# Nanobody mutations against a nucleotidyltransferase domain-containing protein

The target was a nucleotidyltransferase domain-containing protein, or possibly one domain of it. Its site combined a helical stretch, neighbouring strands and loops that included the C-terminal tail. All structures and binding outcomes here came from computation, not experiment.

Target sequence: MPENSSIFENSLRQLKETVIETFSDEDVYVILFGSRARGDFSHTSDIDVGILPRRPYNRKKLTLLREKIDDLNIPYSVDVVDISNVSDAFREKVMEEGIVWKNWR

Starting nanobody (VHH, 123 residues): QVQLQESGGGLVQPGGSLRLSCAASGFNIKYNVMSWVRQAPGEGREWVSDIAPFDGETFYADSVKGRFTIARDNVKNTLYLLMDSLKSDDTAVYYCARSLYAGLEDLSYPDHWGQGTQVTVSS

Predicted starting complex, target first:
């Protein structure tokens, strides 16, 4: 079935706002990556969000963020990944394909 | 395999200038935090400067602000440190490093280091 672009765009906006607000007092990049960033997604594709901290942060914020995302009840699966602790190859792929939502400020 | 090789060090008079280079291979400097760290004789290592991935926001230790400039050439995959108004206190071995974090003076965060290049400032 074709994706409803209005529902997706509203969901993405809500997600983006929630992620940025949760990390508003932290120096982290927030990066959309995966098929939604590449443009080769289907309507069932996950929304993949990467977090790249400038400095160590309160990791309870990641748990809090995941709870807030669940509470949004958007009709998409969301995967949030802290890419400071992943393989070099995975991090480079995220950085290369990703769309930056928030820089370290 | 990640490799970092510094060059451009040498002997210079106080007030002089030098440009250090760090050729990187095995990864893209554009997507990584890149750092300069120095070690004076008989001293511990001192963080000098970082450049962030993507937009390339720069950070400097207070001791070098206004005199040193970190830069990168993403086509050549090379990091630079442009040093102006050099002082005797700047005498050190200068290391290029790839860091997990930027803007911090925590030297446990680099995961790869170069071999270093000597800078000597004397009259």
């Amino acid at each position: 079935m074709p994706e409803n672009s209005s529902i997706f765009e509203n969901s993405l906006r809500q997600l983006k706002e929630t992620v940025i607000e949760t990390f508003s007092d932290e120096d982290v990049y927030v990066i959309l990556f995966g098929s939604r960033a590449r443009g080769d997604f289907s309507h069932t594709s996950d929304i993949d969000v990467g977090i790249l901290p400038r400095r160590p942060y309160n990791r309870k914020k990641l748990t809090l963020l995941r709870e807030k995302i669940d509470d949004l009840n958007i009709p998409y699966s969301v995967d949030v990944v802290d890419i400071s602790n992943v393989s070099d190859a995975f991090r480079e792929k995220v950085m290369e394909e990703g769309i930056v939502w928030k820089n370290w400020r | 395999q990640v490799q970092l090789q510094e060059s451009g060090g040498g002997l210079v008079q106080p007030g002089g200038s030098l440009r250090l280079s760090c050729a990187a291979s095995g990864f893209n400097i554009k997507y990584n935090v890149m750092s300069w760290v120095r070690q004076a004789p008989g001293e511990g290592r001192e963080w000098v400067s970082d450049i962030a991935p993507f937009d390339g926001e720069t950070f400097y230790a207070d001791s070098v602000k206004g005199r040193f400039t970190i830069a990168r050439d993403n086509v050549k995959n090379t990091l630079y440190l442009l040093m102006d108004s050099l002082k005797s206190d700047d005498t050190a071995v200068y290391y290029c490093a790839r860091s997990l974090y930027a803007g911090l003076e925590d030297l446990s965060y680099p995961d790869h280091w170069g071999q270093g290049t000597q800078v000597t400032v004397s009259s």

Numbering is sequential along each chain and follows no antibody scheme. In the starting model, the binder's CDR1 faced the target helix around E92, M95 and E96. CDR2 lay over target Y29 and the tail residues W104 and R105, while CDR3 ran along the target's P53 to P56 segment.

## CDR3 and CDR2 along the target's loops and strands

In round 1, E57D/Y101F was predicted to leave complex formation essentially unaffected relative to the starting design. In CDR3, F101 lay against target P53, R54, R55 and P56 just as the tyrosine had, suggesting that the hydroxyl was dispensable. In CDR2, the shorter D57 lost the salt bridge to target R105 and only grazed target N103. Neither mutation was kept.

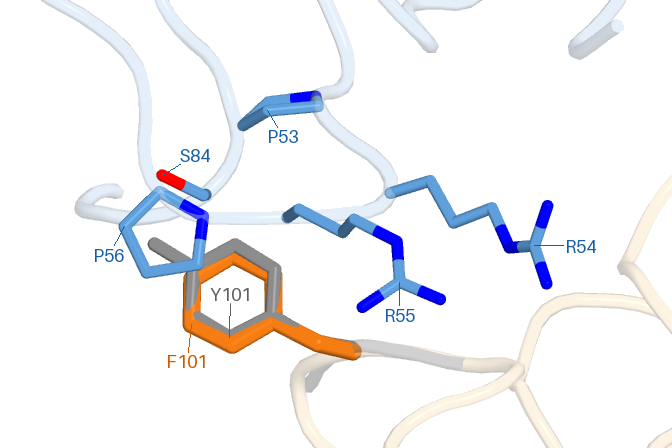
Binder Y101F with target P53, R54, R55, P56 and S84, showing the old side chain in gray, the new one in orange and target residues in blue. The close-ups each come from a single predicted structure, whose polar contacts are dashed; only those that persist from model to model count as bonds in the text.

In round 2, the computed effect of Y101A on binding was negative. The tyrosine had covered target P53 to P56, whereas the alanine variant could not be placed reliably on the target. A methyl group probably offered too little surface to replace the ring, and Y101 stayed.

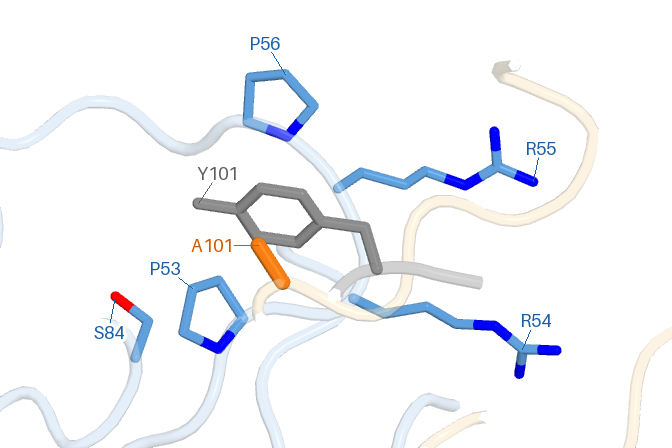
Binder Y101A with target P53, R54, R55, P56 and S84.

In round 3, P53R in the binder's CDR2 left its modelled hold on the target looser. The proline had rested on target Y29 and M95, with a backbone hydrogen bond to Y29. A long, charged side chain may have suited this largely nonpolar spot poorly, or the loop may have needed proline's rigidity, but the variant's pose was too uncertain to tell. The proline was retained.

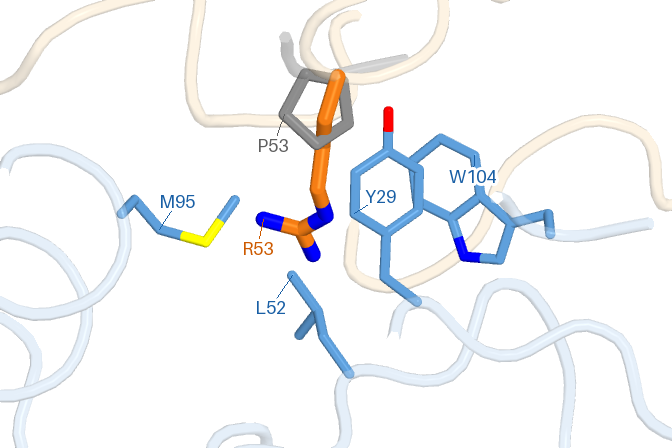
Binder P53R with target Y29, L52, M95 and W104.

Under F59W/R98K in round 4, predicted affinity did not move appreciably. In CDR2, W59 sat against target R54 and W104, as phenylalanine had. In CDR3, R98 had formed a salt bridge with target D88 while lying near the like-charged target R91, and K98 scarcely reached D88. Binder Y101 gained a hydrogen bond to target S84, so gains and losses may have cancelled. The pair was not carried forward.

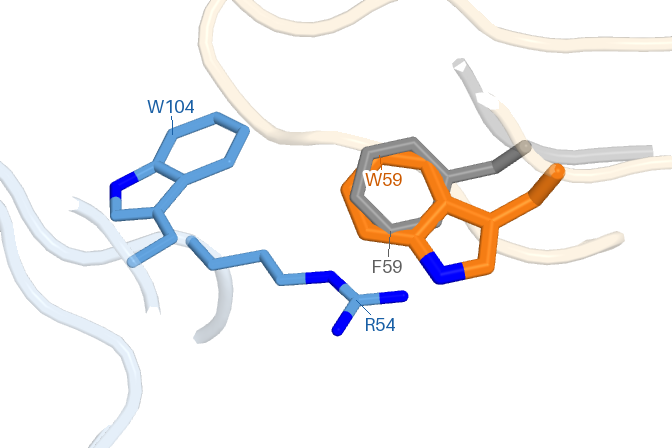
Binder F59W with target R54 and W104.

## CDR1 at the helix

The round 5 variant, Y31R/Y101S, was predicted to bind far less tightly than the starting design. Binder Y31 had lain along target E92, M95 and E96, and binder Y101 along target P53 to P56. With both rings gone, no dependable pose emerged. Arginine might seem a natural partner for the helix's glutamates, but its effect could not be separated from that of the serine. Both were dropped.

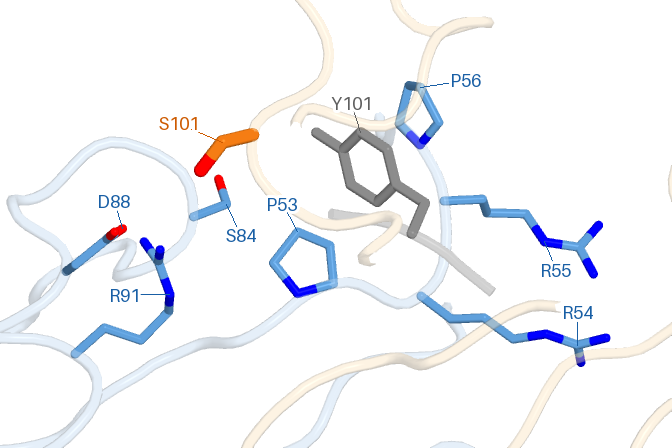
Binder Y101S, with the variant laid onto the earlier design's pose, beside target P53 to P56, S84, D88 and R91.

Relative to the starting design, Y31F/N32Y in round 6 seemed to favor complex formation in the model. Binder F31 preserved the packing on target E92, M95 and E96. Binder N32 had made no consistent contact, but Y32 both leaned on target E92 and hydrogen-bonded to it, while binder P53 slipped off target M95. The added reach at position 32 was a plausible source of the gain, though it was not tested alone. This variant became the best design so far.

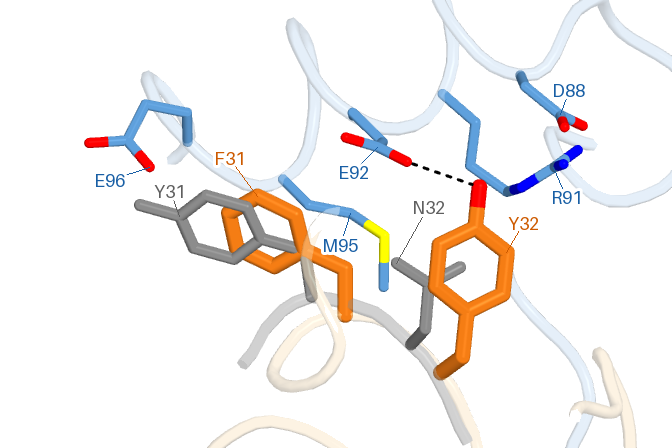
Binder Y31F/N32Y with target D88, R91, E92, M95 and E96.

## CDR2 at the hydrophobic patch and the tail

In round 7, the predicted effect of F54L/E57D on binding was positive. Binder F54 had touched target Y29 and M95, and the smaller L54 touched only M95, a contact that binder P53 also recovered. Binder E57 no longer had a steady partner in the round 6 design, whereas D57 formed a salt bridge with target R105. Either that charge pair or an easier fit of the loop could have helped, although D57 had made no such bridge in round 1. Both mutations were carried forward.

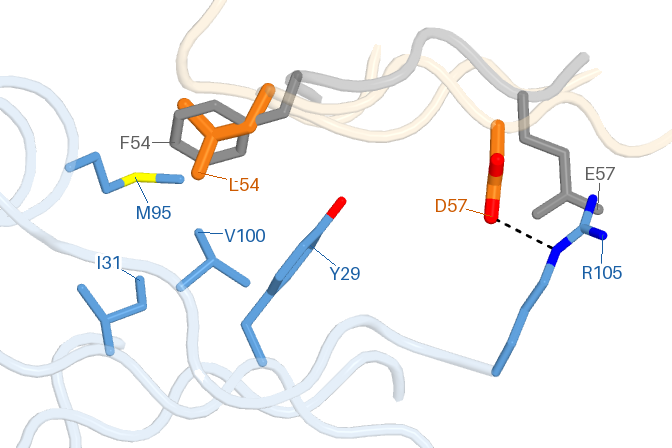
Binder F54L/E57D with target Y29, I31, M95, V100 and R105.

In round 8, D55L/Y109H left the binder's computed hold looser than that of the best design so far. In CDR2, L55 traded aspartate's hydrogen bond to target N103 for packing and a backbone hydrogen bond with target Y29. In CDR3, H109 barely reached target P56, on which tyrosine had rested, and binder R98 lost its salt bridge to target D88. The cost could have come from either loop, and neither mutation was kept.

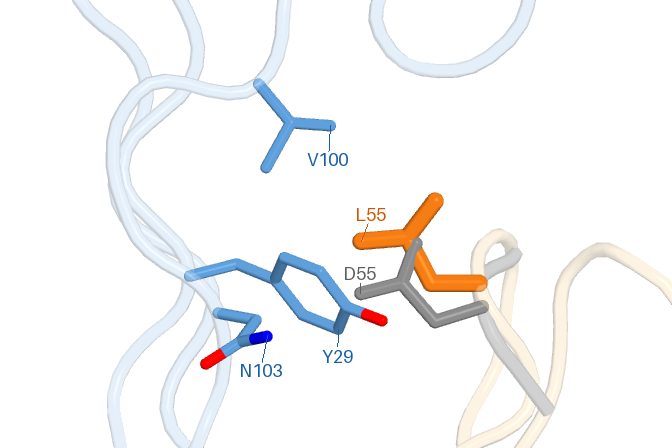
Binder D55L with target Y29, V100 and N103.

Under A52S/L54F in round 9, predicted affinity moved sharply downward. Binder S52 still lay against target W104, and F54 reached target Y29 and V100 in addition to leucine's partner, M95. These contacts did not explain the drop. A polar hydroxyl may have been unwelcome beside the tryptophan, or the larger ring may have crowded the loop. The design kept A52 and L54.

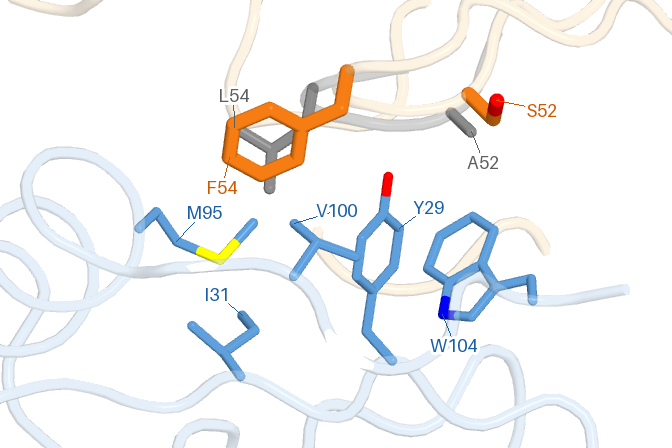
Binder A52S/L54F with target Y29, I31, M95, V100 and W104.

## Aromatic side chains across the interface

The round 10 variant, F31Y, was expected to bind about as tightly as the best design so far. Either ring lay along target E92, M95 and E96, and the hydroxyl found no new partner. This suggested that the round 6 gain had owed more to binder position 32. F31 stayed.

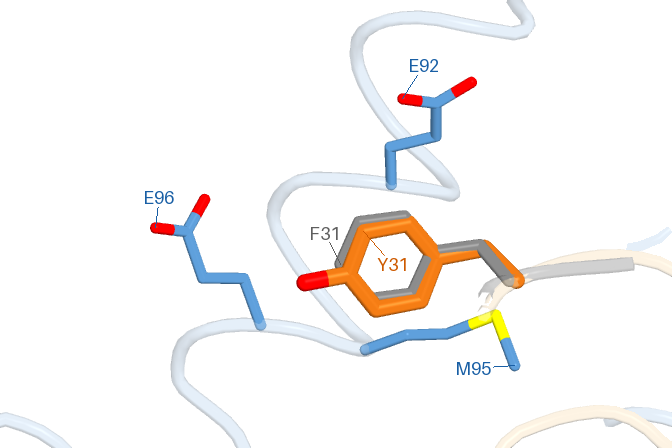
Binder F31Y with target E92, M95 and E96.

Relative to the best design so far, F59I/Y101H in round 11 was predicted to disfavor complex formation. Binder I59 only brushed target R54, where phenylalanine had packed. Binder H101 still covered target P53 to P56 and hydrogen-bonded to the target P53 backbone, but lost tyrosine's packing and hydrogen bond with target S84. Binder Y32 gained a hydrogen bond to target D88. The new polar contacts apparently did not make up for the smaller side chains, and the pair was dropped.

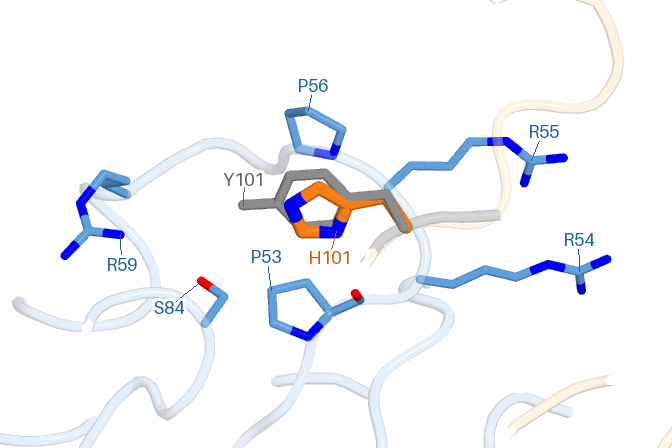
Binder Y101H with target P53 to P56, R59 and S84.

In round 12, the computed effect of Y32H on binding was strongly positive. Histidine kept the hydrogen bond to target E92 without tyrosine's packing there. Backbone hydrogen bonds appeared between binder N28 and target E92, binder F31 and target R91, and binder D55 and target Y29. Meanwhile binder L100, Y101 and A102 lost packing on target R91, S84 and R54, respectively. The smaller polar ring may have let CDR1 settle more snugly against the helix. H32 was carried forward.

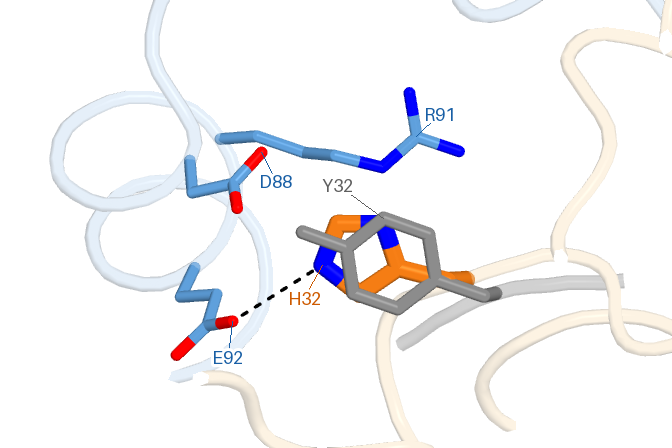
Binder Y32H with target D88, R91 and E92.

In round 13, L54F alone left the modelled hold looser. Binder L54 now lay against target Y29 and M95. Phenylalanine added target I31, but binder D55 lost its backbone hydrogen bond to Y29, so the ring may have gained its extra contact by displacing the loop. The decline was milder than in round 9, hinting that A52S had carried a cost of its own, although the backgrounds differed. L54 stayed.

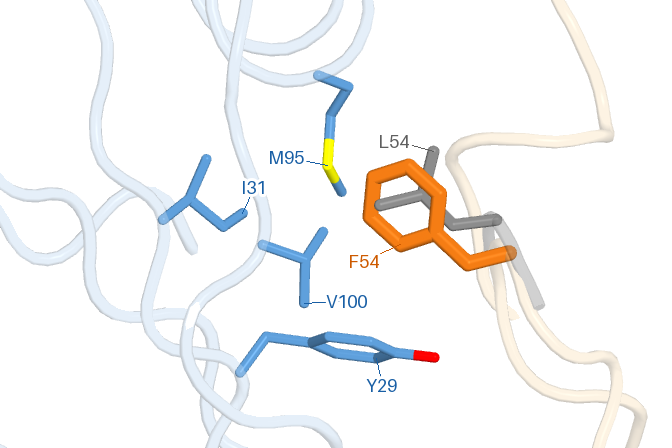
Binder L54F with target Y29, I31, M95 and V100.

Under F31Y in round 14, now beside H32, predicted affinity did not move noticeably. Tyrosine retained the packing on target E92, M95 and E96 and the backbone hydrogen bond to target R91. Binder D55 lost its hydrogen bond to target N103 without an evident penalty. F31 was again retained.

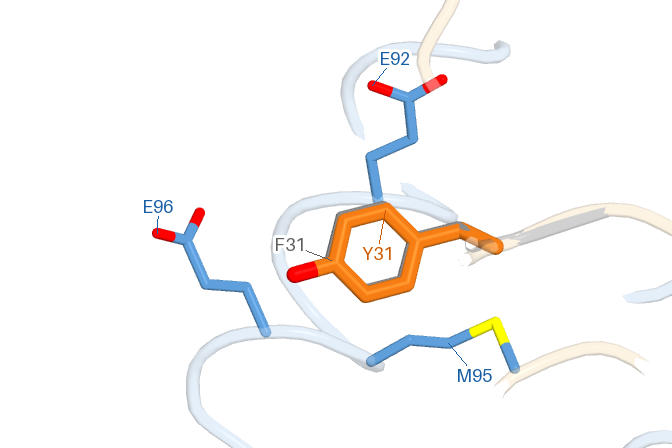
Binder F31Y with target E92, M95 and E96.

## Contacts around target E92 and Y29

The round 15 variant, H32F/D55P, was predicted to bind less tightly than the best design so far. Binder F32 lay against target D88, R91 and E92 but could not supply histidine's hydrogen bond to E92. Binder P55 rested on target Y29 in place of aspartate's hydrogen bonds to target Y29 and N103. Binder L54 gained a backbone hydrogen bond to Y29 but lost its packing there and on target M95. Nonpolar replacements probably served these polar partners poorly, though neither was isolated. Both were dropped.

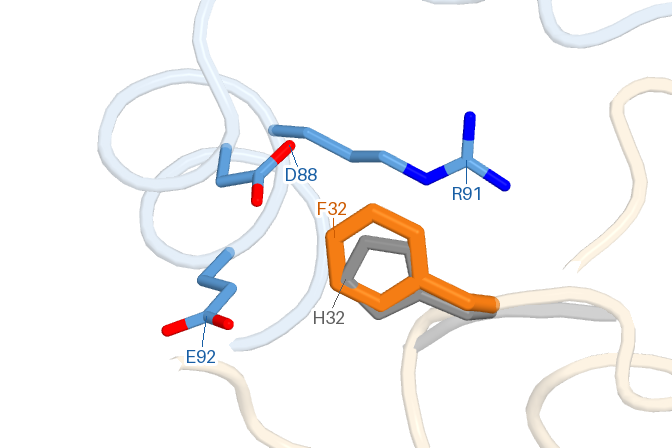
Binder H32F with target D88, R91 and E92.

In round 16, N28T in CDR1 seemed to leave modelled complex formation unaffected. Threonine kept the backbone hydrogen bond to target E92 and added one from its side chain. That bond may have done little more than replace one to water, and N28 stayed.

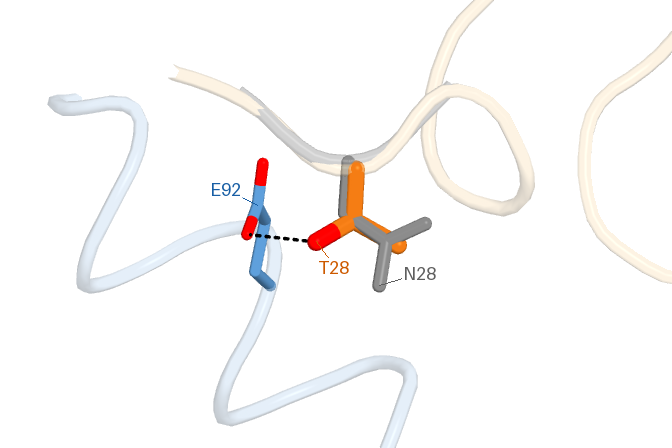
Binder N28T with target E92.

In round 17, the predicted effect of F27Y/F31V on binding was strongly negative. Binder F27 had only skimmed target D88 and E92, and Y27 made no consistent contact. Binder V31 kept the backbone hydrogen bond to target R91 and the packing on E92 and M95, but fell short of E96. Target Y29 also lost its packing with binder L54 and its backbone hydrogen bond with binder D55. Losing the ring at position 31 was a likely cause, although Y27 could have disturbed the loop too. Neither was kept.

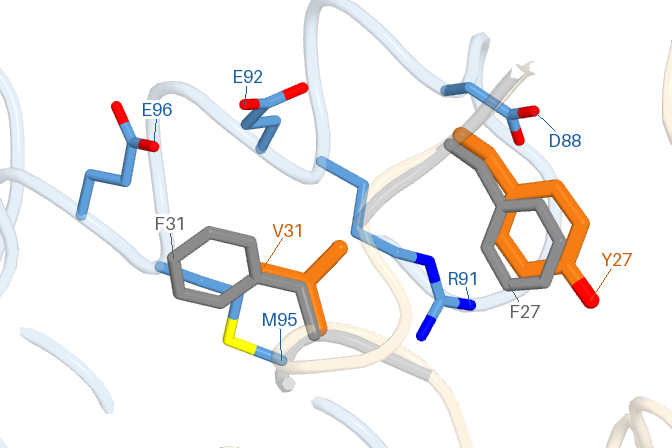
Binder F27Y/F31V with target D88, R91, E92, M95 and E96.

## CDR3 against target P53 to P56

In round 18, Y101Q left the binder's computed hold much looser. Glutamine touched target P53 and S84 but gave up tyrosine's contacts with target R54, R55 and P56. Backbone hydrogen bonds were also lost between binder F31 and target R91, binder D55 and target Y29, and binder A102 and target R54. Binder D57 gained packing on target R105, while binder D111 came close to the like-charged target D88. Such widespread changes suggested that the ring helped seat the whole nanobody. Y101 stayed.

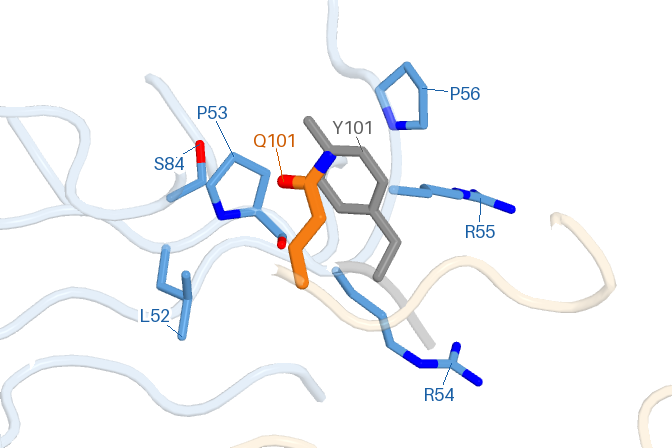
Binder Y101Q with target L52, P53, R54, R55, P56 and S84.

## The whole interface

The best design overall came from round 12. It carried Y31F/N32H/F54L/E57D relative to the starting nanobody and was predicted to bind far more tightly, with a confidently modelled interface.

Final sequence: QVQLQESGGGLVQPGGSLRLSCAASGFNIKFHVMSWVRQAPGEGREWVSDIAPLDGDTFYADSVKGRFTIARDNVKNTLYLLMDSLKSDDTAVYYCARSLYAGLEDLSYPDHWGQGTQVTVSS

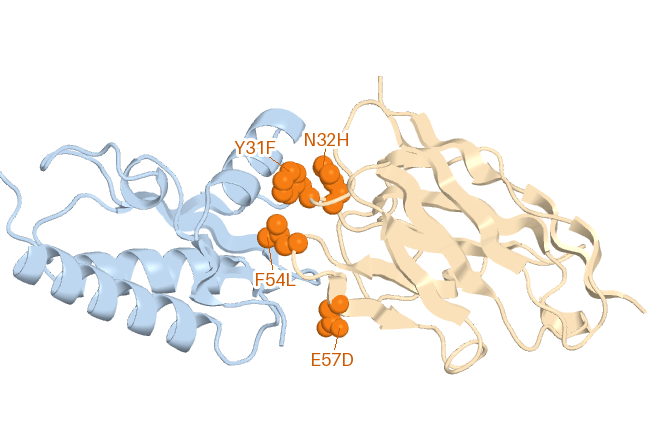
The whole final complex, with the target in pale blue, the binder in pale orange and side chains that differ from the start as orange spheres.

The predictions favored an aromatic ring at binder position 101, over target P53 to P56, and another at position 31, along the target helix. Tyrosine and phenylalanine both appeared acceptable at each. At binder position 32 they favored histidine, a compact hydrogen-bonding partner for target E92.

In CDR2, the favored combination placed a small A52 against target W104, with P53 and L54 at target Y29 and M95. Aspartates at binder positions 55 and 57 supplied hydrogen bonds to target Y29 and N103 and a salt bridge to target R105, respectively. An aromatic side chain at binder position 59 covered target R54 and W104.

The clearest things to avoid, each predicted to weaken binding on its own, were alanine or glutamine at binder position 101, arginine at 53 and phenylalanine in place of L54. The case against A52S, F31V, F59I, Y109H and nonpolar residues at positions 32 and 55 rested on paired mutations and was less certain. Overall, the models favored side chains that fitted while preserving nearby backbone hydrogen bonds over those that simply touched more of the target.